# Mutating a nanobody against an anti-sigma factor antagonist

The target is an anti-sigma factor antagonist from the bacterial family Nocardiopsaceae.

Target sequence: MTVLDTEQDQFVCDGITVVELGGEIDIATAEEAFTRITAAAADGCVVVDLSAVEFIDASGVNALVRALRFATGARHHLLLACPPRQLTRILDVLALGAVLPTHPDVSAARSAHDGSGHGAPR

Starting nanobody: ELQLVESGGGLVQAGGSLTVSCAASGFTFSGYLVGWSRQAPGKERELVAYIFLGGYILYEDTVKGRFTISRDNAKNTLYLQMNSLKPEDTAMYYCARLDNGRSGPVYWGQGTQVTVSG

Folding the sequences together gives this model.
């Protein structure tokens, strides 16, 4: 199951911006993370680099899902790279892996994006 | 004590409707990521519908337009209204709450069985 499988052919990519998050993503910080991701996702596709994230909880997952929905509405992809173990565990338990696919590193995320097939380039 | 108790499951004919409920105790649903997952025999548990913080609702693709998740804060109860039921909807339906802390990812209820014949 994925929310977005049938819509990938409608996406338009103007390039990829990498947004690096770090530290703890929790109730106190999740909205800032959302704002940073969506500022980039408004203009193009985004890779969210989670390599410096030390902790993430339900508030952080909520922010990532909200950001994905925003990016999809703007017809841009949002990809996750370097997920911390806490994020992977939440995604596994809730069976959200198809909704929020993750990649081992930024290079893998870029490669997956380049192979996903986009609509007309800008 | 924190508990999630599902109810309302049963046997229903294909094309029929059923509402399952989840009563919470020991906490309030507001402020949490909550929802429903299901598990058919021999299959992995899958997302059905979740209410995210801020009110966004995510539905699994095959239930969109047929199922409606809702929350009644006065009764501290989560609902899943299921319409146009199909045999492939047969599963144990679980209520879930995602924990916002380090203690663990999800609290699950015991489940309620929904069986769709025909």
């Amino acid at each position: 199951m994925t929310v977005l499988d049938t819509e990938q052919d409608q996406f338009v990519c103007d390039g990829i911006t990498v947004v690096e998050l770090g530290g703890e993503i929790d109730i106190a910080t999740a909205e800032e993370a959302f704002t940073r991701i969506t500022a980039a996702a408004a203009d193009g596709c985004v890779v969210v680099d989670l390599s410096a994230v030390e902790f993430i909880d339900a508030s952080g997952v909520n922010a990532l899902v909200r950001a994905l929905r925003f990016a999809t509405g703007a017809r841009h992809h949002l990809l996750l790279a370097c997920p911390p173990r806490q994020l992977t565990r939440i995604l596994d338990v809730l069976a959200l892996g198809a909704v929020l696919p993750t990649h081992p590193d930024v290079s893998a995320a870029r490669s997956a994006h380049d192979g996903s097939g986009h609509g007309a380039p800008r | 004590e924190l508990q999630l108790v599902e109810s309302g499951g049963g046997l229903v004919q294909a094309g029929g409707s059923l509402t399952v409920s989840c009563a919470a105790s020991g906490f309030t649903f507001s402020g949490y990521l909550v929802g429903w997952s299901r598990q058919a025999p021999g299959k992995e548990r899958e997302l059905v519908a979740y209410i995210f913080l801020g009110g966004y609702i995510l539905y699994e693709d095959t239930v969109k337009g047929r199922f409606t998740i809702s929350r009644d804060n006065a009764k501290n109860t989560l609902y899943l209204q299921m319409n146009s039921l199909k045999p492939e909807d047969t599963a144990m339906y679980y209520c879930a709450r995602l924990d916002n802390g380090r203690s663990g990812p999800v609290y699950w209820g015991q489940g309620t069985q929904v069986t769709v014949s025909g």

The site spans helices and loops. It combines hydrophobic target residues (Phe55, Ala58, Val61, Val65, Ile90, Val93, Leu94, Leu96, Val99) with polar and charged ones (Glu24, Asp57, Ser59, Asn62, Arg69, Gln86). Numbering runs sequentially along each chain and follows no antibody scheme.

All structures and outcomes here are computed, not measured. Each trial mutates the reference, the best design so far, and is compared with it.

## Trial 1: F52L

F52L, in CDR2, ranks worse than the starting design. The binder's Phe52 rests against Asn62 and Val65 on a target helix. Leucine is still hydrophobic but may cover this surface less well than a flat ring. The variant cannot be placed reliably, so its contacts are unknown.

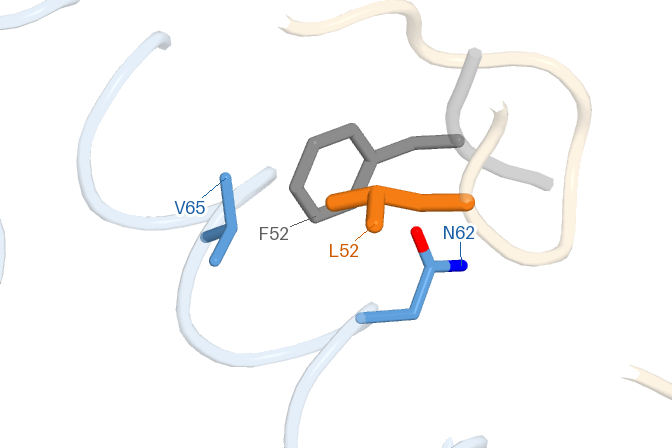
F52L, with the old side chain in gray, the new one in orange, and target residues Asn62 and Val65 in blue. Dashes in these pictures mark polar contacts in a single prediction; the discussion ignores those that don't recur across predictions.

## Trial 2: R102I

In CDR3, R102I is predicted to weaken binding. The binder's Arg102 forms a salt bridge with target Glu24 and lies against target Phe55. The variant's pose is uncertain, but isoleucine has no charge to pair with the glutamate, a likely cost.

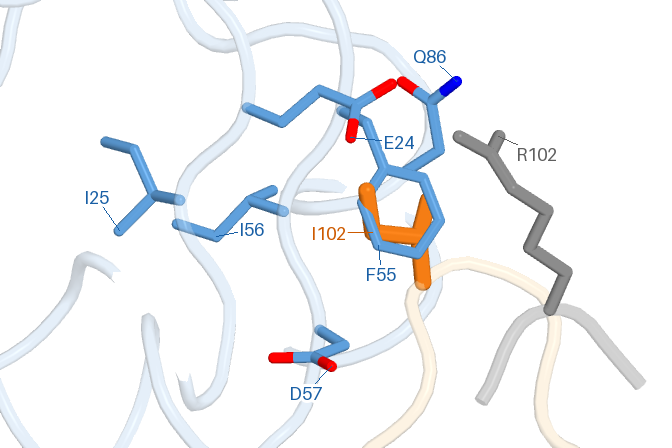
R102I laid onto the reference pose, with target residues including Glu24, Phe55 and Asp57.

## Trial 3: F52Y

The modelled interface deteriorates with F52Y. Tyrosine keeps the ring that meets target Asn62 and Val65, yet no dependable pose emerges. Its added hydroxyl may lack either room or a hydrogen-bond partner.

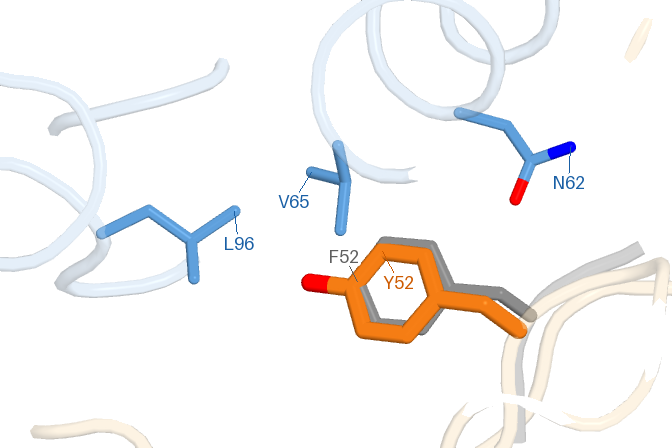
F52Y beside target Asn62, Val65 and Leu96.

## Trial 4: G101H

G101H is predicted to destabilize the complex. Gly101, in CDR3, only grazes target Phe55 and Asp57, and the variant's placement is unresolved. The loop may need glycine's small size or backbone freedom here.

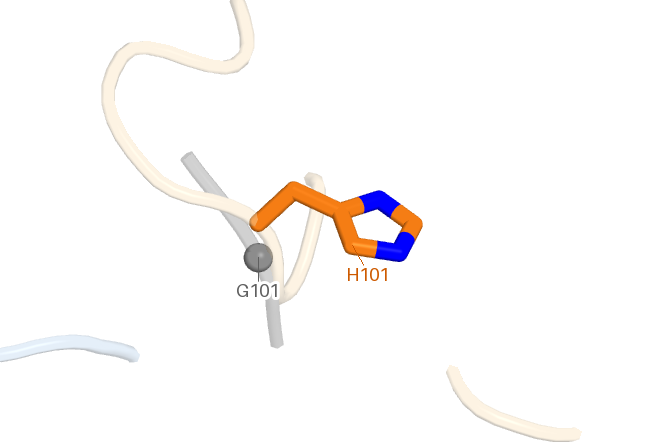
G101H, with no target residue close enough to be drawn.

## Trial 5: L53H

With L53H, the modelled interaction gets weaker. Leu53, in CDR2, leans on target Asn62 and hydrogen-bonds to it through the binder's backbone. Histidine could in principle keep that bond, so side-chain fit is the likelier problem, though there is no reliable pose to check.

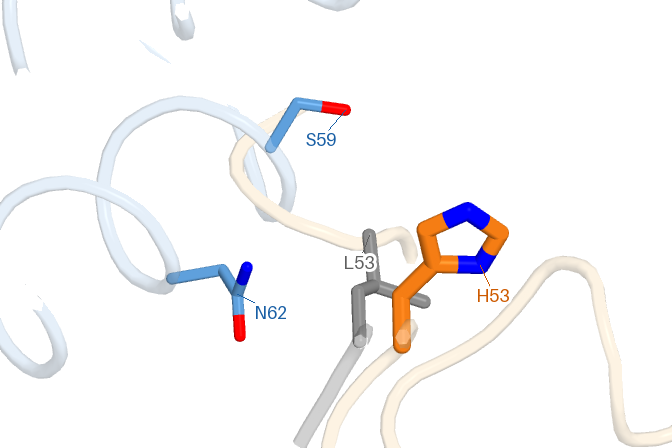
L53H laid onto the reference pose, near target Ser59 and Asn62.

## Trial 6: L53D

L53D ranks worse. The variant has no settled pose, leaving the fate of the contact with target Asn62 unknown. Together, histidine and aspartate suggest that this position prefers a nonpolar side chain despite its polar neighbor.

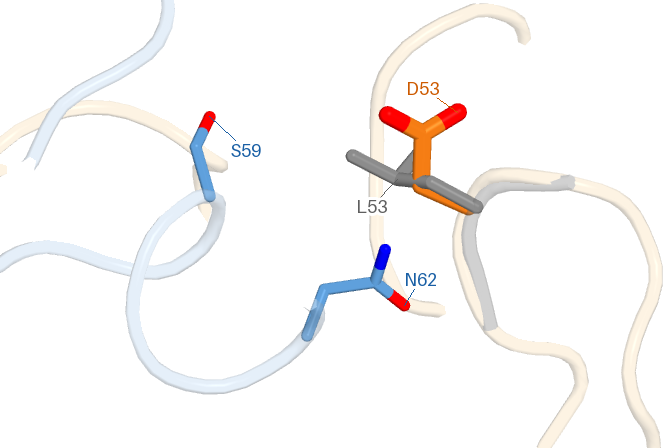
L53D laid onto the reference pose, near target Ser59 and Asn62.

## Trial 7: Y32V

Y32V, in CDR1, ranks far better and becomes the reference. Neither tyrosine nor valine makes steady contact with the target, so the differences lie elsewhere. The binder's Arg45 and Tyr50 gain hydrogen bonds to the backbone of target Val93 and Leu94, respectively. Binder Leu53 now reaches target Ala58, while binder Leu47 leaves target Leu96.

The smaller side chain may let the binding loops settle differently, but the contacts do not show how.

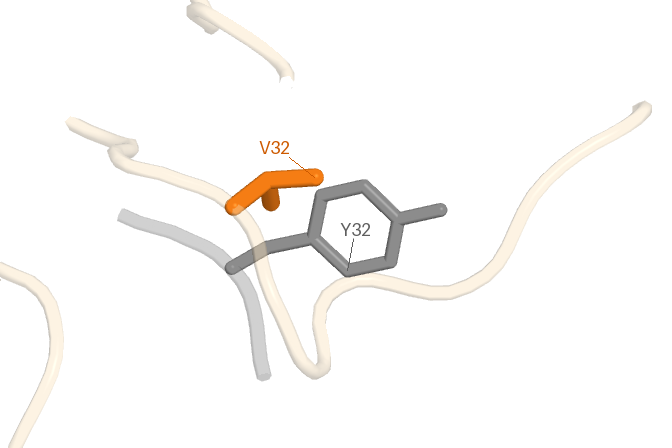
Y32V, with no target residue close enough to be drawn.

## Trial 8: R102F

R102F is predicted to weaken binding greatly. The salt bridge to target Glu24 and the contact with Phe55 disappear. Phenylalanine instead meets target Ile90, and its backbone hydrogen-bonds to target Arg89.

The pose shifts, adding some contacts but breaking the hydrogen bonds from binder Arg45 and Tyr50 and pulling binder Phe52 off target Val65. Arginine may help set the binder's orientation.

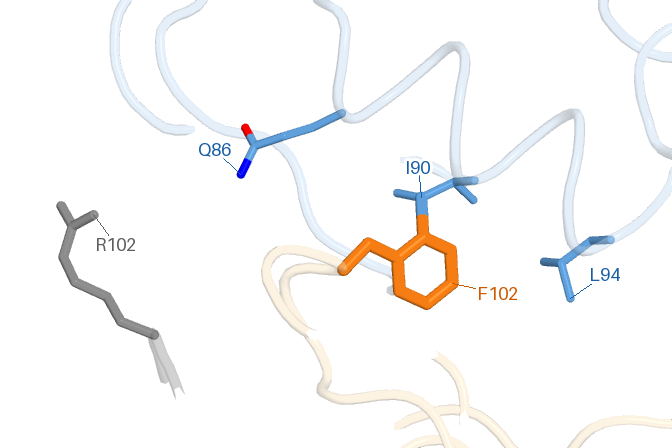
R102F with the old binder laid onto the new pose, near target Gln86, Ile90 and Leu94.

## Trial 9: G104L

G104L, in CDR3, makes the modelled interaction weaker. Glycine has no steady partner, whereas leucine contacts target Asp57, Gln86 and Ile90. Binder Tyr56 gains a hydrogen bond to target Arg69, but binder Arg45 and Gly101 lose theirs to target Val93 and Asp57. Binder Lys64 also comes near the similarly charged Arg69. The added bulk seems to disturb more than it contributes.

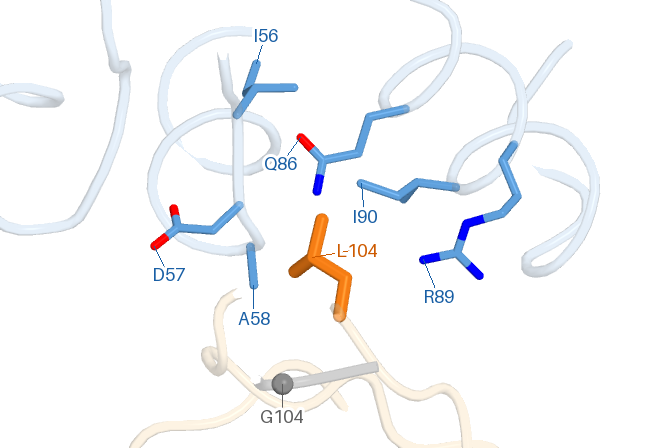
G104L among target residues including Asp57, Gln86 and Ile90.

## Trial 10: R102Y

The modelled interface deteriorates sharply with R102Y. Tyrosine trades target Glu24 and Phe55 for Asp57 and Ile90. It also hydrogen-bonds to the backbone of target Ala58 and, through its own backbone, to target Arg89.

As with phenylalanine, the pose shifts, binder Arg45 and Tyr50 lose their hydrogen bonds, and binder Phe52 leaves target Val65. Isoleucine, phenylalanine and tyrosine all lack arginine's positive charge, which points to the salt bridge as the feature to keep.

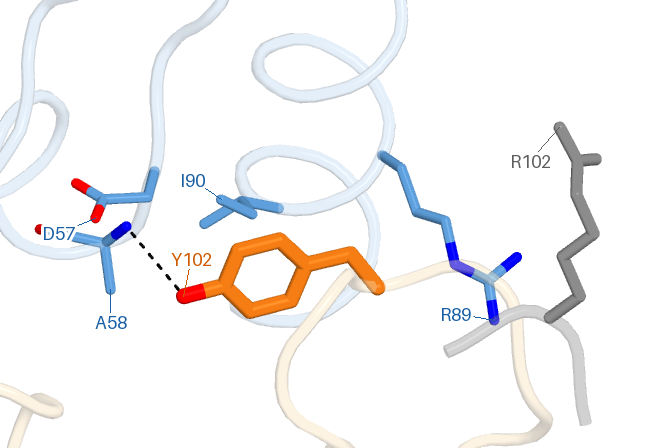
R102Y with the old binder laid onto the new pose, near target Asp57, Ala58, Arg89 and Ile90.

## Trial 11: Y50V

Y50V, in CDR2, ranks about the same and is not carried forward. The binder's Tyr50 lies against target Leu94 and Leu96 and hydrogen-bonds to the Leu94 backbone, while valine only brushes them. New contacts may compensate: binder Leu33 meets target Ala58 and Val61, and binder Leu47 regains target Leu96.

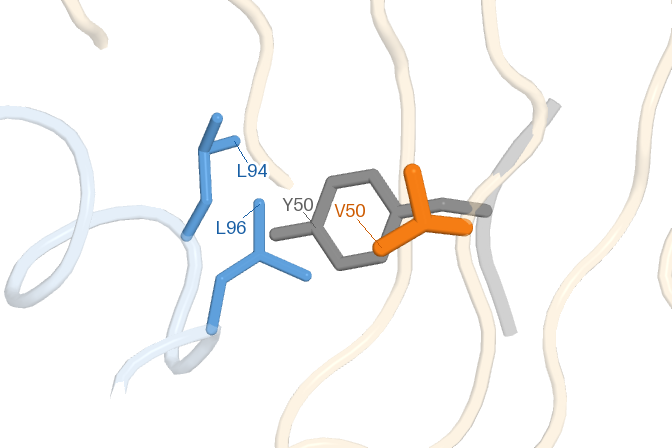
Y50V beside target Leu94 and Leu96.

## Trial 12: Y56N

Y56N is predicted to destabilize the complex. Tyr56, in CDR2, covers target Val65 and Arg69, whereas asparagine keeps only a glancing contact with Arg69. The short amide probably cannot replace the ring's broad contact with the valine and the long arginine side chain.

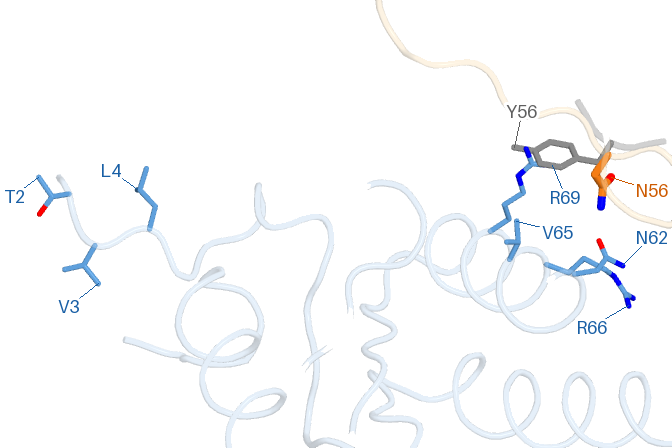
Y56N with target residues including Asn62, Val65, Arg66 and Arg69.

## Trial 13: L98D

L98D ranks far worse. Leu98, in CDR3, sits among target Asp57, Ala58, Val61, Ile90 and Leu94. The variant cannot be positioned with confidence, but aspartate would bring a charge into a mostly hydrophobic patch, next to another negative charge. Both effects are likely to be costly.

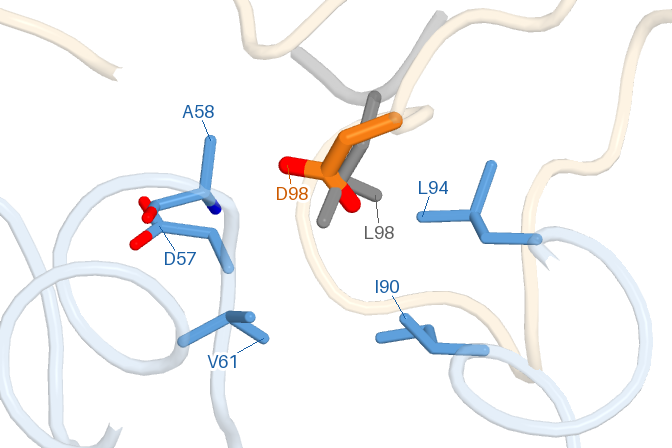
L98D laid onto the reference pose, among target Asp57, Ala58, Val61, Ile90 and Leu94.

## Trial 14: F52H

With F52H, the modelled interaction gets much weaker. In this reference the binder's Phe52 contacts target Val65, and the variant yields no trustworthy pose. Histidine is aromatic but smaller and more polar. Alongside leucine and tyrosine, it suggests that both ring shape and nonpolar character matter here.

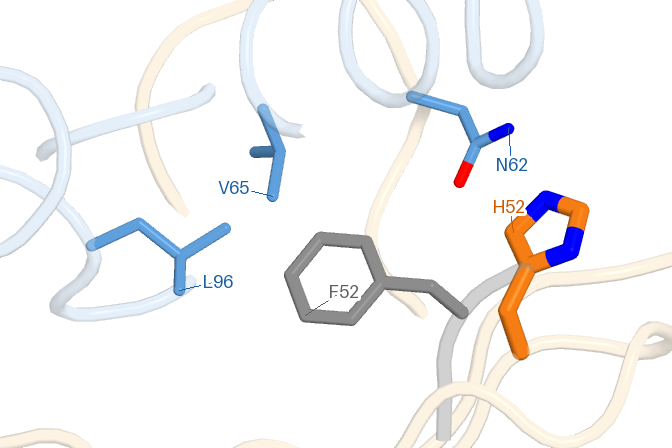
F52H laid onto the reference pose, near target Asn62, Val65 and Leu96.

## Trial 15: L33Q

L33Q, in CDR1, is predicted to destabilize the complex severely. The binder's Leu33 makes only light contact with target Ala58, Val61 and Leu94, and glutamine leaves the pose uncertain. Such light contacts hardly explain so large an effect. A polar amide may suit these nonpolar surroundings poorly, or upset the binder's own packing.

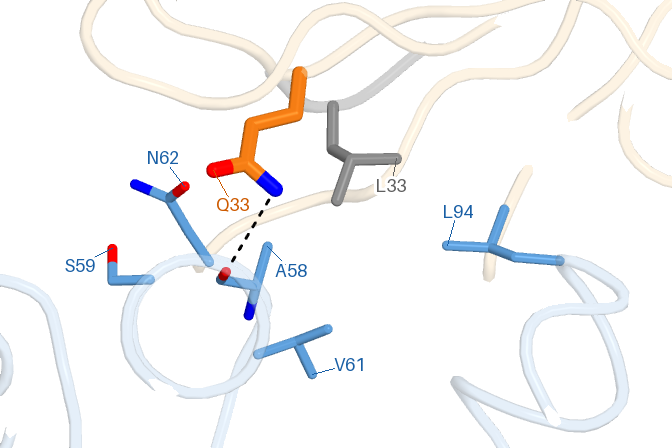
L33Q with target residues including Ala58, Val61 and Leu94.

## Trial 16: S103G

S103G is predicted to strengthen binding and joins Y32V in the reference. Ser103, in CDR3, has no steady target contact, while glycine makes a backbone hydrogen bond to target Gln86. Glycine's flexibility plausibly lets the loop turn toward that partner. Binder Arg102 loses some close packing with target Glu24 but keeps the salt bridge.

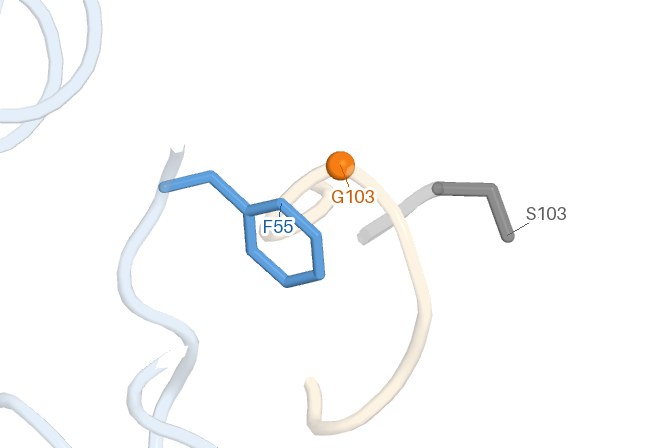
S103G with the old binder laid onto the new pose, near target Phe55.

## Trial 17: G104L

Repeated on the reference that carries S103G, G104L ranks far worse. Glycine here skims the target, while leucine presses against target Asp57, Gln86 and Ile90 and makes a backbone hydrogen bond to target Arg89. However, binder Gly103 loses its bond to Gln86, and binder Leu98 loses contact with Asp57. In both backgrounds, leucine appears to gain contacts at its neighbors' expense.

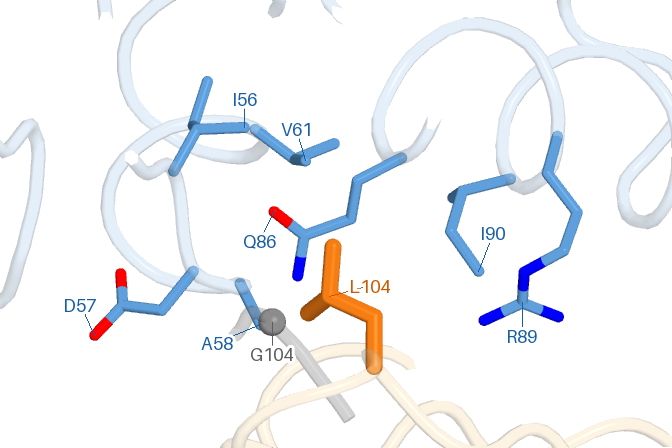
G104L among target residues including Asp57, Gln86, Arg89 and Ile90.

## Trial 18: Y50R

The modelled interface deteriorates greatly with Y50R. Tyrosine's partners are target Leu94 and Leu96, and arginine's cannot be assigned because the pose is unreliable. Since valine is tolerated, losing the ring and its hydrogen bond seems an insufficient explanation. A long, charged side chain beside these leucines is the likelier cause.

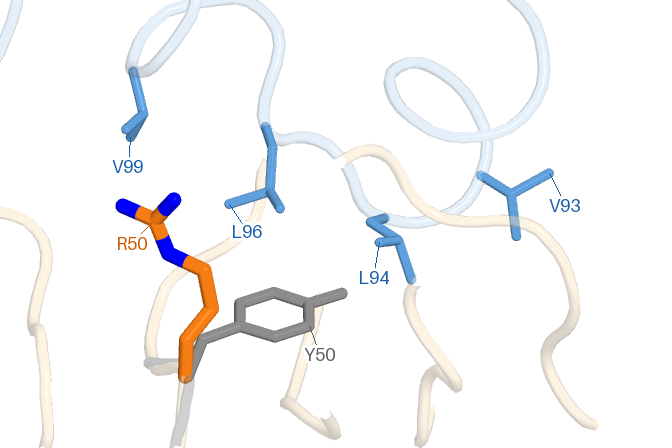
Y50R laid onto the reference pose, near target Val93, Leu94, Leu96 and Val99.

## The final design: Y32V and S103G

The best design carries Y32V and S103G. It ranks far better than the start, and its interface is predicted with confidence.

Final sequence: ELQLVESGGGLVQAGGSLTVSCAASGFTFSGVLVGWSRQAPGKERELVAYIFLGGYILYEDTVKGRFTISRDNAKNTLYLQMNSLKPEDTAMYYCARLDNGRGGPVYWGQGTQVTVSG

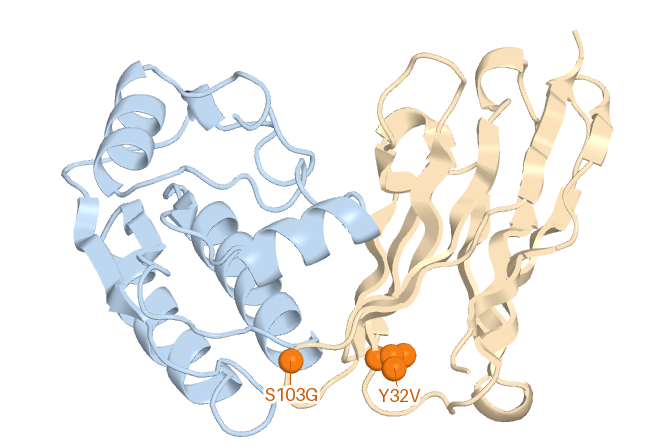
The whole final complex, with the target in pale blue, the binder in pale orange, and the Y32V and S103G changes as orange spheres.

## What this target wants from a binder

The predictions favor hydrophobic side chains over the target's nonpolar patches. Binder Leu98 fits among target Ala58, Val61, Ile90 and Leu94, and binder Leu33 also meets Val61. In CDR2, they favor phenylalanine at 52, leucine at 53 and tyrosine at 56, along the target helix bearing Asn62, Val65 and Arg69. Binder position 50 accepts tyrosine or valine beside target Leu94 and Leu96.

Polar contacts appear to hold this arrangement in place. The predictions favor arginine at binder position 102, paired with target Glu24, and glycines at 101, 103 and 104, the first two making backbone hydrogen bonds to target Asp57 and Gln86. Valine is strongly preferred to tyrosine at binder position 32, although it has no steady target contact. Binder Arg45, Leu58, Asp99, Asn100, Val106 and Trp108 also touch the target, but their importance is untested.

The predictions disfavor charge at binder positions 50, 53 and 98, more polar replacements at 33, 52 and 53, a short amide at 56, uncharged replacements at 102, and bulk at 101 or 104. Judge a mutation by the whole modelled interface, because a side chain can gain contacts while the design loses ground elsewhere.